# Designing a nanobody against a DUF3572 domain-containing protein

The target is a DUF3572 domain-containing protein from Alphaproteobacteria.

Target sequence: MNSEYPISEADESMALRLIGWVVADSVRADRMLALTGLDPASLRAGLADSALLGALMDFVISHEPDLIACARDLAVEPAALVAARARIGR

Starting nanobody, numbered sequentially along the chain: DVQLQASGGGSVQAGGSLRLSCVASQNISSIYAMGWYRQVPGSQRERVALILKVGPSYAGSVEGRFTISRDNAKNSIYLQMNNLKPEDSAVYYCRAEDSGGYWGQGTQVTVSS

A model of the two together, with the target as the first chain:
């Protein structure tokens, strides 16, 4: 019962780590904001929204070079990022 | 696994201030997201503040009153809490968003009217 929320703490953490990785690099951050139409304040305000978290993860996952780089820099398997995204989207 | 120790809690009257500190066991310079959470008994933890390299994010209930900061040289993050209210009373936890799902010890904050 104690883990019945829409997404798990682990999956939310993975999403936040991925988003943090994106915004740590100005080129990636600019691309994400341009693609999503968000400004930096709206991005930060929306981090409590699981649908937005999933959409932001897709920015990385849909582009294989970024997925591989993100997984390497976070010291996780690329499959773990994909699995976390899939669980968020249920 | 980054282990975190939160401290700085205590009892204060409404309107007062406290500064929480959180020291990591390992270098945090490569951690992309870190934050503060709080929990009242019987409720789920809520994210109060998050710091990314491009800036902070806050829960609406604390915006304008709380400030998160990060000092990579000291492997620490902080939460400056101003204009405290009784509803801010909770156990506060810090978290590196790379932990394996286990929370470190929290620090109790009690705000009395």
């Amino acid at each position: 019962m104690n883990s019945e929320y829409p997404i798990s703490e682990a999956d939310e953490s993975m999403a936040l780590r991925l988003i943090g990785w994106v915004v740590a690099d100005s080129v990636r951050a600019d691309r994400m904001l341009a693609l999503t139409g968000l400004d930096p304040a709206s991005l930060r305000a929306g981090l409590a929204d699981s649908a937005l978290l999933g959409a932001l993860m897709d920015f990385v996952i849909s582009h294989e070079p970024d997925l591989i780089a993100c997984a390497r820099d976070l010291a996780v398997e690329p499959a773990a990022l994909v699995a976390a995204r899939a669980r968020i989207g249920r | 696994d980054v282990q975190l120790q939160a401290s700085g809690g205590g009892s204060v009257q409404a309107g007062g201030s406290l500064r929480l500190s959180c020291v990591a066991s390992q270098n945090i310079s490569s951690i992309y997201a870190m934050g503060w959470y709080r929990q009242v008994p019987g409720s789920q933890r809520e994210r109060v503040a998050l710091i990314l390299k491009v800036g902070p994010s806050y829960a609406g209930s604390v915006e304008g009153r709380f400030t998160i900061s990060r000092d990579n040289a000291k492997n620490s993050i902080y939460l400056q809490m101003n204009n405290l209210k009784p509803e801010d009373s909770a156990v506060y936890y810090c978290r590196a968003e790379d932990s394996g799902g286990y929370w470190g010890q929290g620090t109790q904050v009690t705000v009395s009217s």

All structures and binding outcomes described here come from computation, not measurement.

## Round 1: P56V+E97S

In the starting design, our first template, the backbone of CDR2's Pro56 hydrogen-bonds to target Arg44. Glu97, in CDR3, hydrogen-bonds to target Ser13 and Arg17 and rests against Leu16 and Arg17.

Computed binding goes down sharply, so the template stays. The variant cannot be placed on the target with confidence, and either mutation could be responsible.

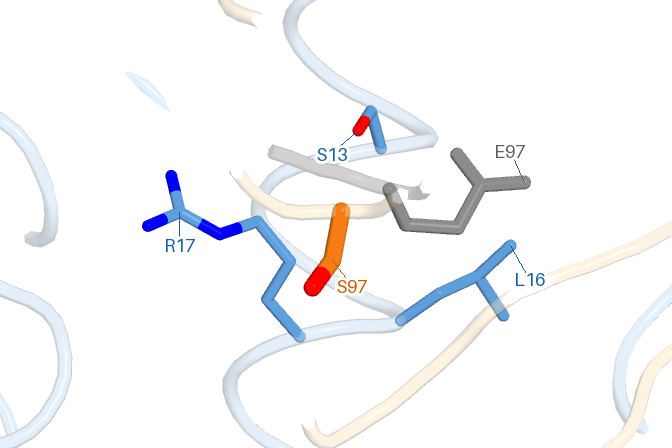
E97S laid onto the template's pose near Ser13, Leu16 and Arg17, with the old side chain gray, the new one orange and target residues blue. The close-ups each come from a single predicted structure, whose polar contacts are dashed; a bond that most other predictions lack is treated as absent in the text.

## Round 2: R95L+E97S

The same Glu97 mutation is now paired with one at CDR3's Arg95, which only grazes target Ser13.

Predicted binding is much weaker, and the pair is discarded. Again no reliable pose emerges. Suspicion falls on the shared E97S, since serine is short and uncharged, but it is never tested alone.

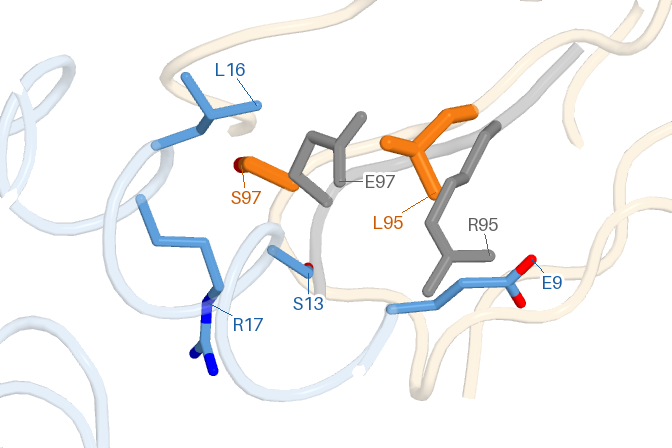
R95L+E97S with target Glu9, Ser13, Leu16 and Arg17.

## Round 3: K53E

Lys53, in CDR2, lies against target Ala24.

Reversing its charge is predicted to strengthen binding, and the variant becomes the template. Glu53 touches both Val23 and Ala24 of the target, while binder Glu97 loses its backbone hydrogen bond to Ser13. The wider packing may help, but no new salt bridge explains a preference for negative charge.

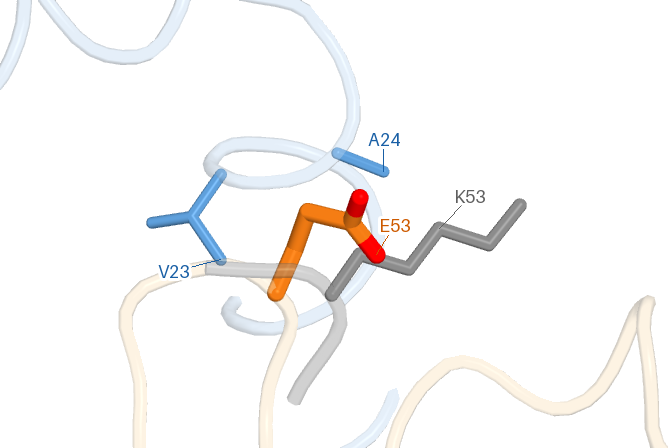
K53E with target Val23 and Ala24.

## Round 4: S57K

Ser57, in CDR2, sits against target Arg44 and hydrogen-bonds to its backbone.

The mutation is expected to reduce affinity greatly and is dropped. The nanobody adopts a different pose, with Lys57 forming a salt bridge to target Glu12. Lysine is probably too long to reproduce serine's close backbone contact, and a new charge pair need not repay that loss.

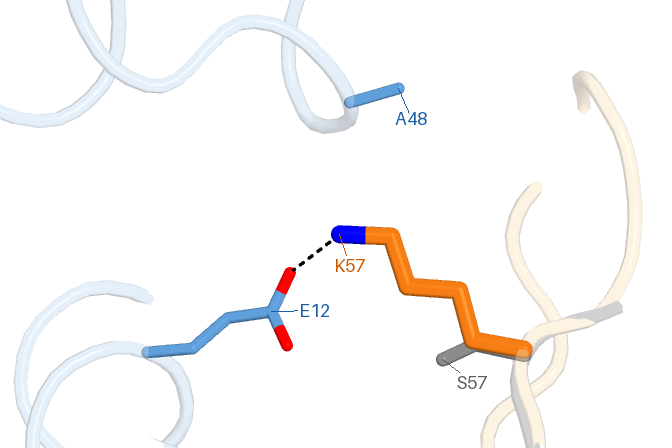
S57K with target Glu12 and Ala48, the old binder laid onto the new pose.

## Round 5: S30T+S99R

Ser30, in CDR1, has no lasting contact with the target, and CDR3's Ser99 only brushes target Arg17.

Computed binding goes up, and both mutations enter the template. Arg99 hydrogen-bonds through its backbone to target Arg17 and reaches the backbone of Asp73. Elsewhere, binder Val54 gains packing on Leu43 and Arg95 bonds to Ser13, while binder Ala33 and Arg45 lose contacts with Leu16 and Glu9, respectively. Thr30 makes no steady contact, so arginine's reach is the likelier cause, though the two are not separated.

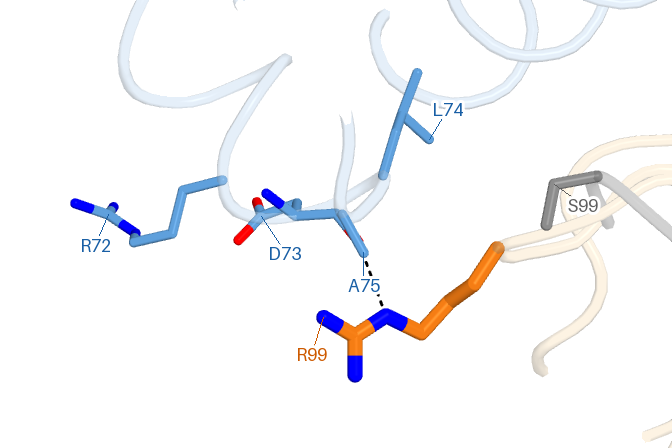
S99R with target Arg72, Asp73, Leu74 and Ala75, the old binder laid onto the new pose.

## Round 6: L50R

Leu50, in CDR2, packs against target Leu16.

With arginine here, predicted binding is far weaker, so leucine stays. No dependable pose is found. Two leucines in contact shield each other from water, and a charge in that space is probably costly.

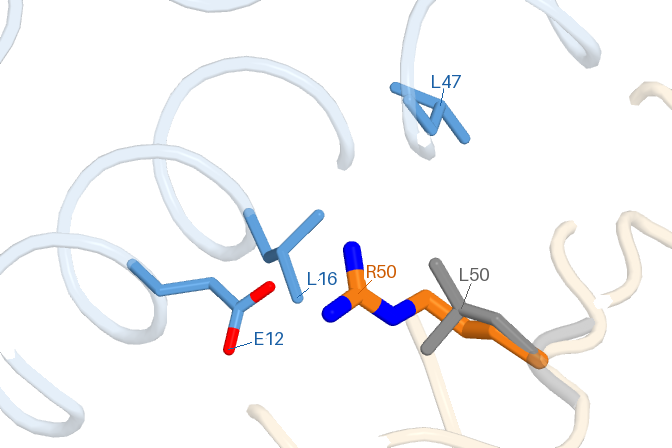
L50R laid onto the template's pose near target Glu12, Leu16 and Leu47.

## Round 7: L50K

Lysine, slimmer than arginine, now replaces the same leucine beside target Leu16.

This is predicted to weaken binding severely and is also rejected. The pose is again uncertain. Both results suggest that this nonpolar patch does not accommodate a long, positive side chain.

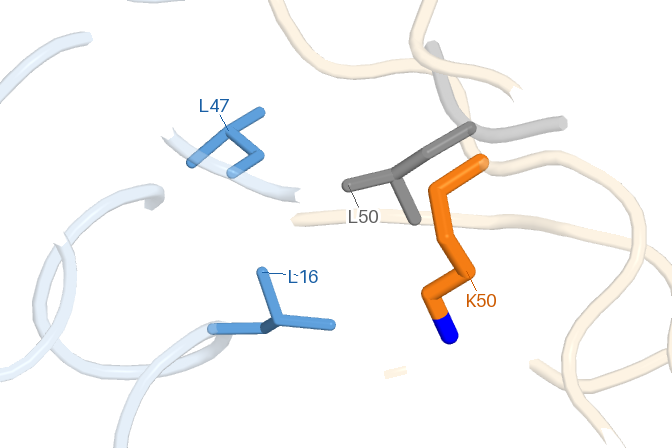
L50K with target Leu16 and Leu47.

## Round 8: G55K

Gly55, in CDR2, makes only glancing contact with target Arg44.

Computed binding goes down steeply, and the template keeps glycine. The model offers no trustworthy pose. Lysine may crowd or repel Arg44, or the loop may need a backbone shape that glycine adopts most easily.

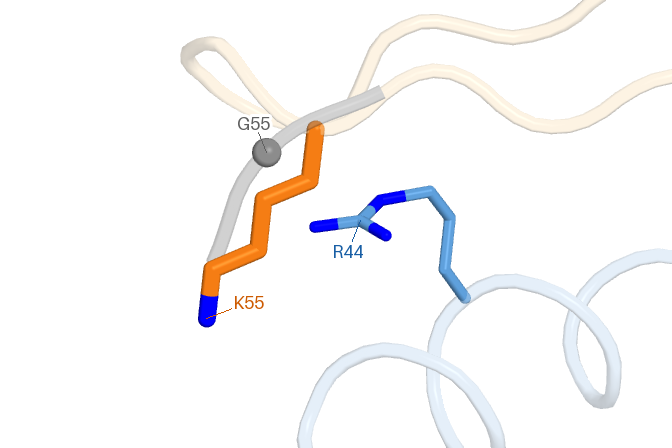
G55K with target Arg44.

## Round 9: P56M+R99M

Binder Pro56 has its backbone hydrogen bond to target Arg44, and binder Arg99 bonds to Arg17 and Asp73.

Together the mutations are expected to reduce affinity substantially, and neither is kept. Met56 scarcely reaches Arg44, and Met99 has no steady contact. Methionine offers neither proline's rigidity nor arginine's hydrogen-bond donors, so both changes may contribute.

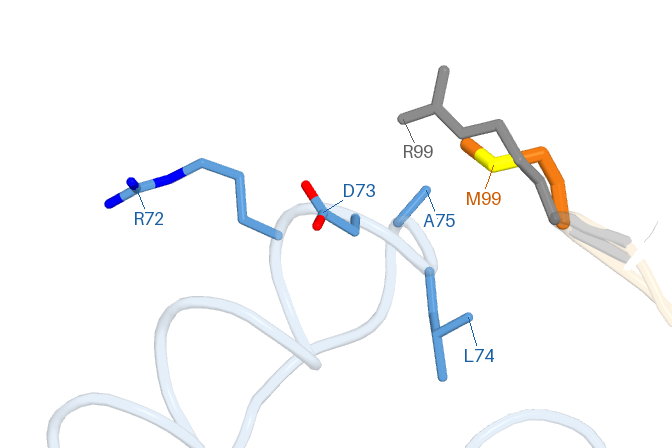
R99M with target Arg72, Asp73, Leu74 and Ala75.

## Round 10: L52I+V54I

In CDR2, Leu52 touches target Ile19, Val23 and Leu47. Val54 touches target Val23, Leu43 and Arg44, with a backbone hydrogen bond to Arg44.

Predicted binding is stronger, making this the new template. Ile52 keeps Val23 and Leu47 but gives up Ile19. Ile54 retains all of valine's contacts and adds target Pro40, and binder Pro56 now packs against Arg44. These modest changes of shape probably fit the hydrophobic surface better, although the credit belongs to the pair.

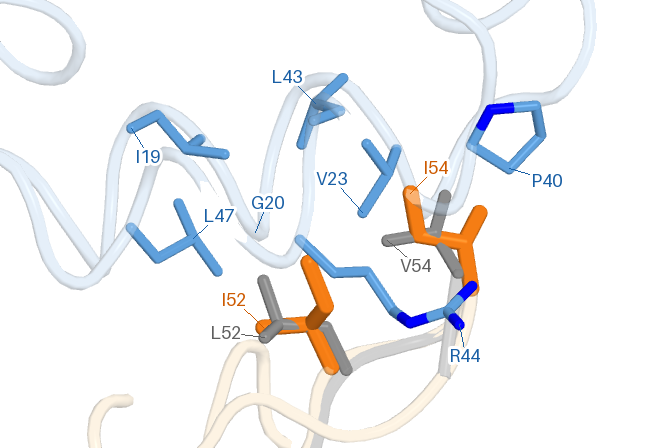
L52I+V54I with target Ile19, Gly20, Val23, Pro40, Leu43, Arg44 and Leu47.

## Round 11: Y32H+G100L

CDR1's Tyr32 covers target Gly20, Trp21 and Leu74, while CDR3's Gly100 just skims target Arg17.

The pair is predicted to weaken binding greatly and is set aside. His32 keeps Gly20 and Trp21 but trades Leu74 for Ala24, and Leu100 finds no steady partner. Binder Ala33 regains Leu16, but Pro56, Arg95 and Glu97 each lose a contact. The smaller ring may cover the site less well, or losing glycine may distort CDR3.

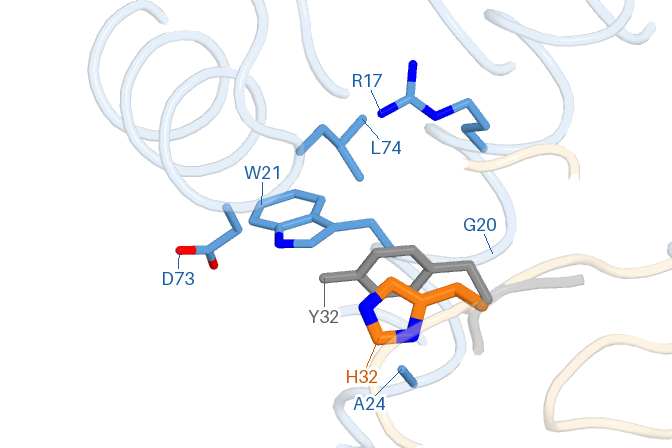
Y32H with target Arg17, Gly20, Trp21, Ala24, Asp73 and Leu74.

## Round 12: D98Y

In the template, CDR3's Asp98 is only marginally in contact with target Arg17 and Leu74.

Tyrosine is expected to enhance affinity and is carried forward. Its own contacts are just as faint, so they do not explain the result. The effect may be indirect: binder Leu50 now packs on target Leu47, and binder Arg95 forms a salt bridge with target Glu9.

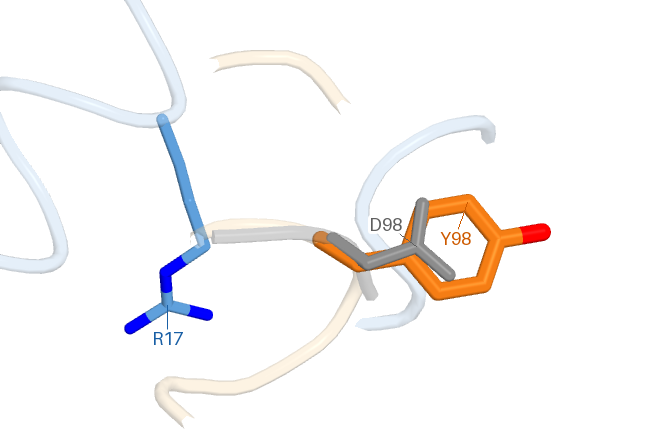
D98Y with target Arg17.

## Round 13: I54F+R99S

Binder Ile54 contacts target Val23, Pro40, Leu43 and Arg44. Binder Arg99 bonds to Arg17 and Asp73 and by now also lies against Leu74 and Ala75.

Computed binding goes down by a wide margin, leaving the template unchanged. Phe54 adds target Ala29 and Leu33, but Ser99 retains only the backbone bond to Arg17. Binder Tyr98 gains a backbone bond to Arg17, while Glu97 loses its packing and salt bridge there. The CDR3 losses plausibly outweigh the added contacts, though phenylalanine could also be too bulky.

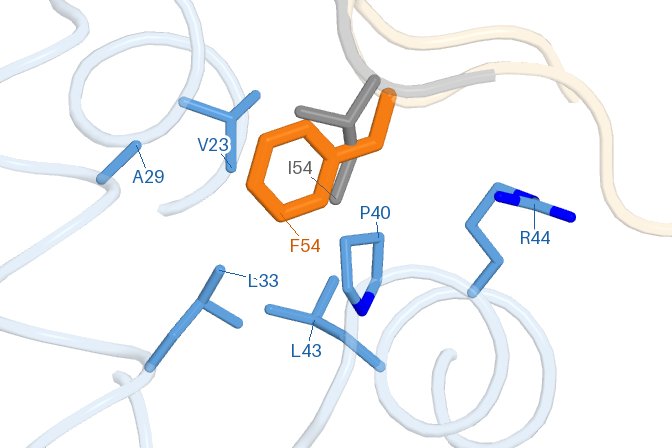
I54F with target Val23, Ala29, Leu33, Pro40, Leu43 and Arg44.

## Round 14: Y32S

This time binder Tyr32, resting on target Gly20, Trp21 and Leu74, is mutated alone.

Predicted binding is much weaker, and tyrosine stays. No convincing pose remains. Target Gly20 has no side chain, leaving room for a broad ring beside Trp21, and serine presumably cannot fill that space.

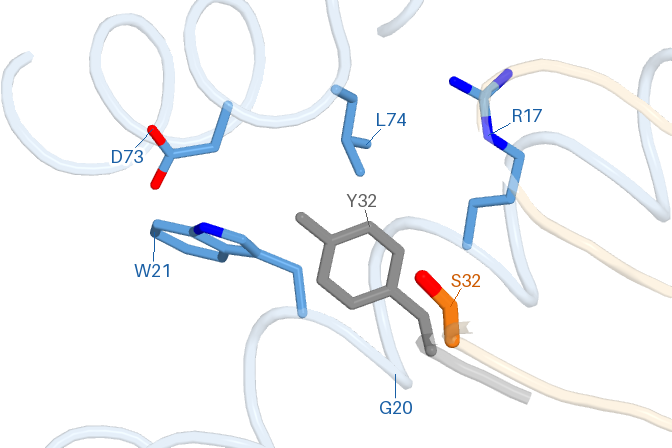
Y32S with target Arg17, Gly20, Trp21, Asp73 and Leu74.

## Round 15: G55A+G100R

Binder Gly55 and Gly100 lightly touch target Arg44 and Arg17, respectively.

Replacing both is expected to reduce affinity sharply, so the glycines remain. Ala55 packs against Arg44, and Arg100 only grazes Ser13 and Arg17. Meanwhile, binder Arg47, Glu53 and Ile54 lose their packing on target Leu16, Ala24 and Pro40, respectively. Added side chains may bend the loops out of position, but the cost cannot be assigned to either mutation.

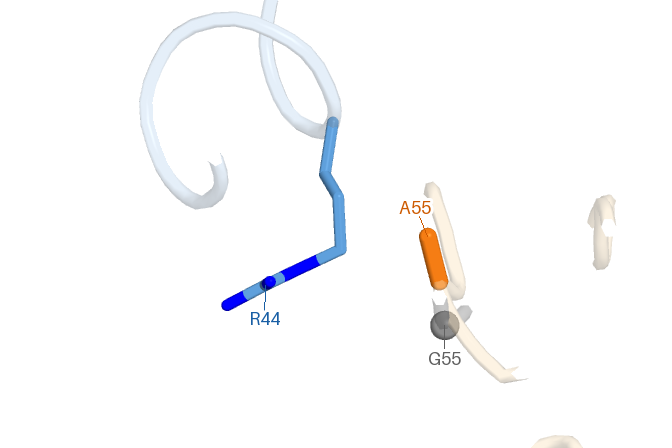
G55A with target Arg44.

## Round 16: R95G

Binder Arg95 now has a salt bridge to target Glu9 and a hydrogen bond to Ser13.

Computed binding goes down, and the mutation is not adopted. Gly95 makes no lasting contact. Binder Arg45 takes up a salt bridge to Glu9, and Tyr32 and Ser57 gain packing, but Leu50 loses target Leu47 and Arg99 loses its bond to Arg17. The other gains apparently do not make up for arginine's polar contacts and its possible support of CDR3.

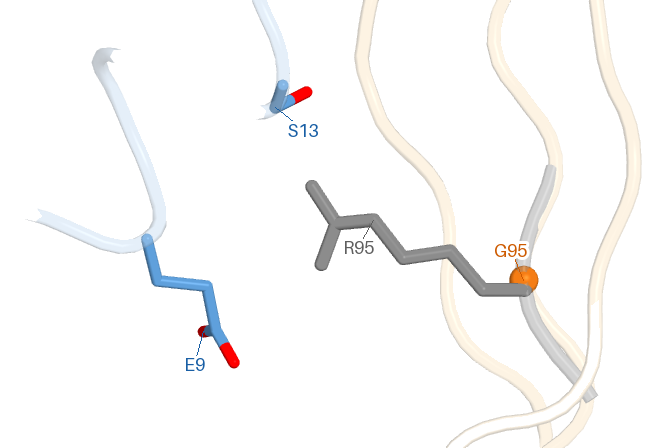
R95G with target Glu9 and Ser13.

## The final design

The best design is the template from round 12, carrying S30T+L52I+K53E+V54I+D98Y+S99R. Its predicted binding is much stronger than that of the starting nanobody, and its interface is modelled with confidence.

Final sequence: DVQLQASGGGSVQAGGSLRLSCVASQNISTIYAMGWYRQVPGSQRERVALIIEIGPSYAGSVEGRFTISRDNAKNSIYLQMNNLKPEDSAVYYCRAEYRGGYWGQGTQVTVSS

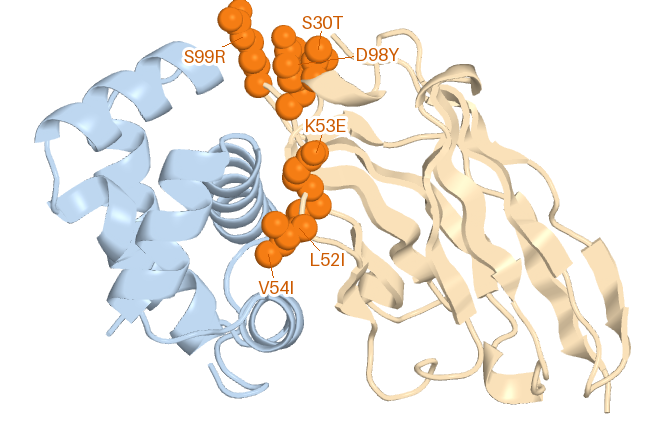
The final complex, with the target pale blue, the binder pale orange and side chains that differ from the start as orange spheres.

## What this target wants from a binder

On the target's hydrophobic helical surface, the predictions favor medium-sized aliphatic side chains: binder Leu50 against Leu16 and Leu47, Ile52 against Val23 and Leu47, and Ile54 against Val23, Pro40, Leu43 and Arg44. They also favor a large aromatic at binder position 32, over target Gly20, Trp21 and Leu74. Binder Pro56 and Ser57 hold target Arg44 through hydrogen bonds involving the backbone.

Around this core, the favored design uses long, charged side chains. Binder Arg95 pairs with target Glu9, Glu97 with Arg17, and framework Arg47 with Glu12, while Arg99 reaches the backbone of target Asp73. Glu53 and Tyr98 are preferred in the binder too, for less evident reasons.

The predictions argue against positive side chains at binder positions 50, 55 and 57, and against stripping down Tyr32 or Arg95. Replacing binder Pro56, Glu97, Arg99 or Gly100 also looks risky, although that evidence comes only from paired mutations.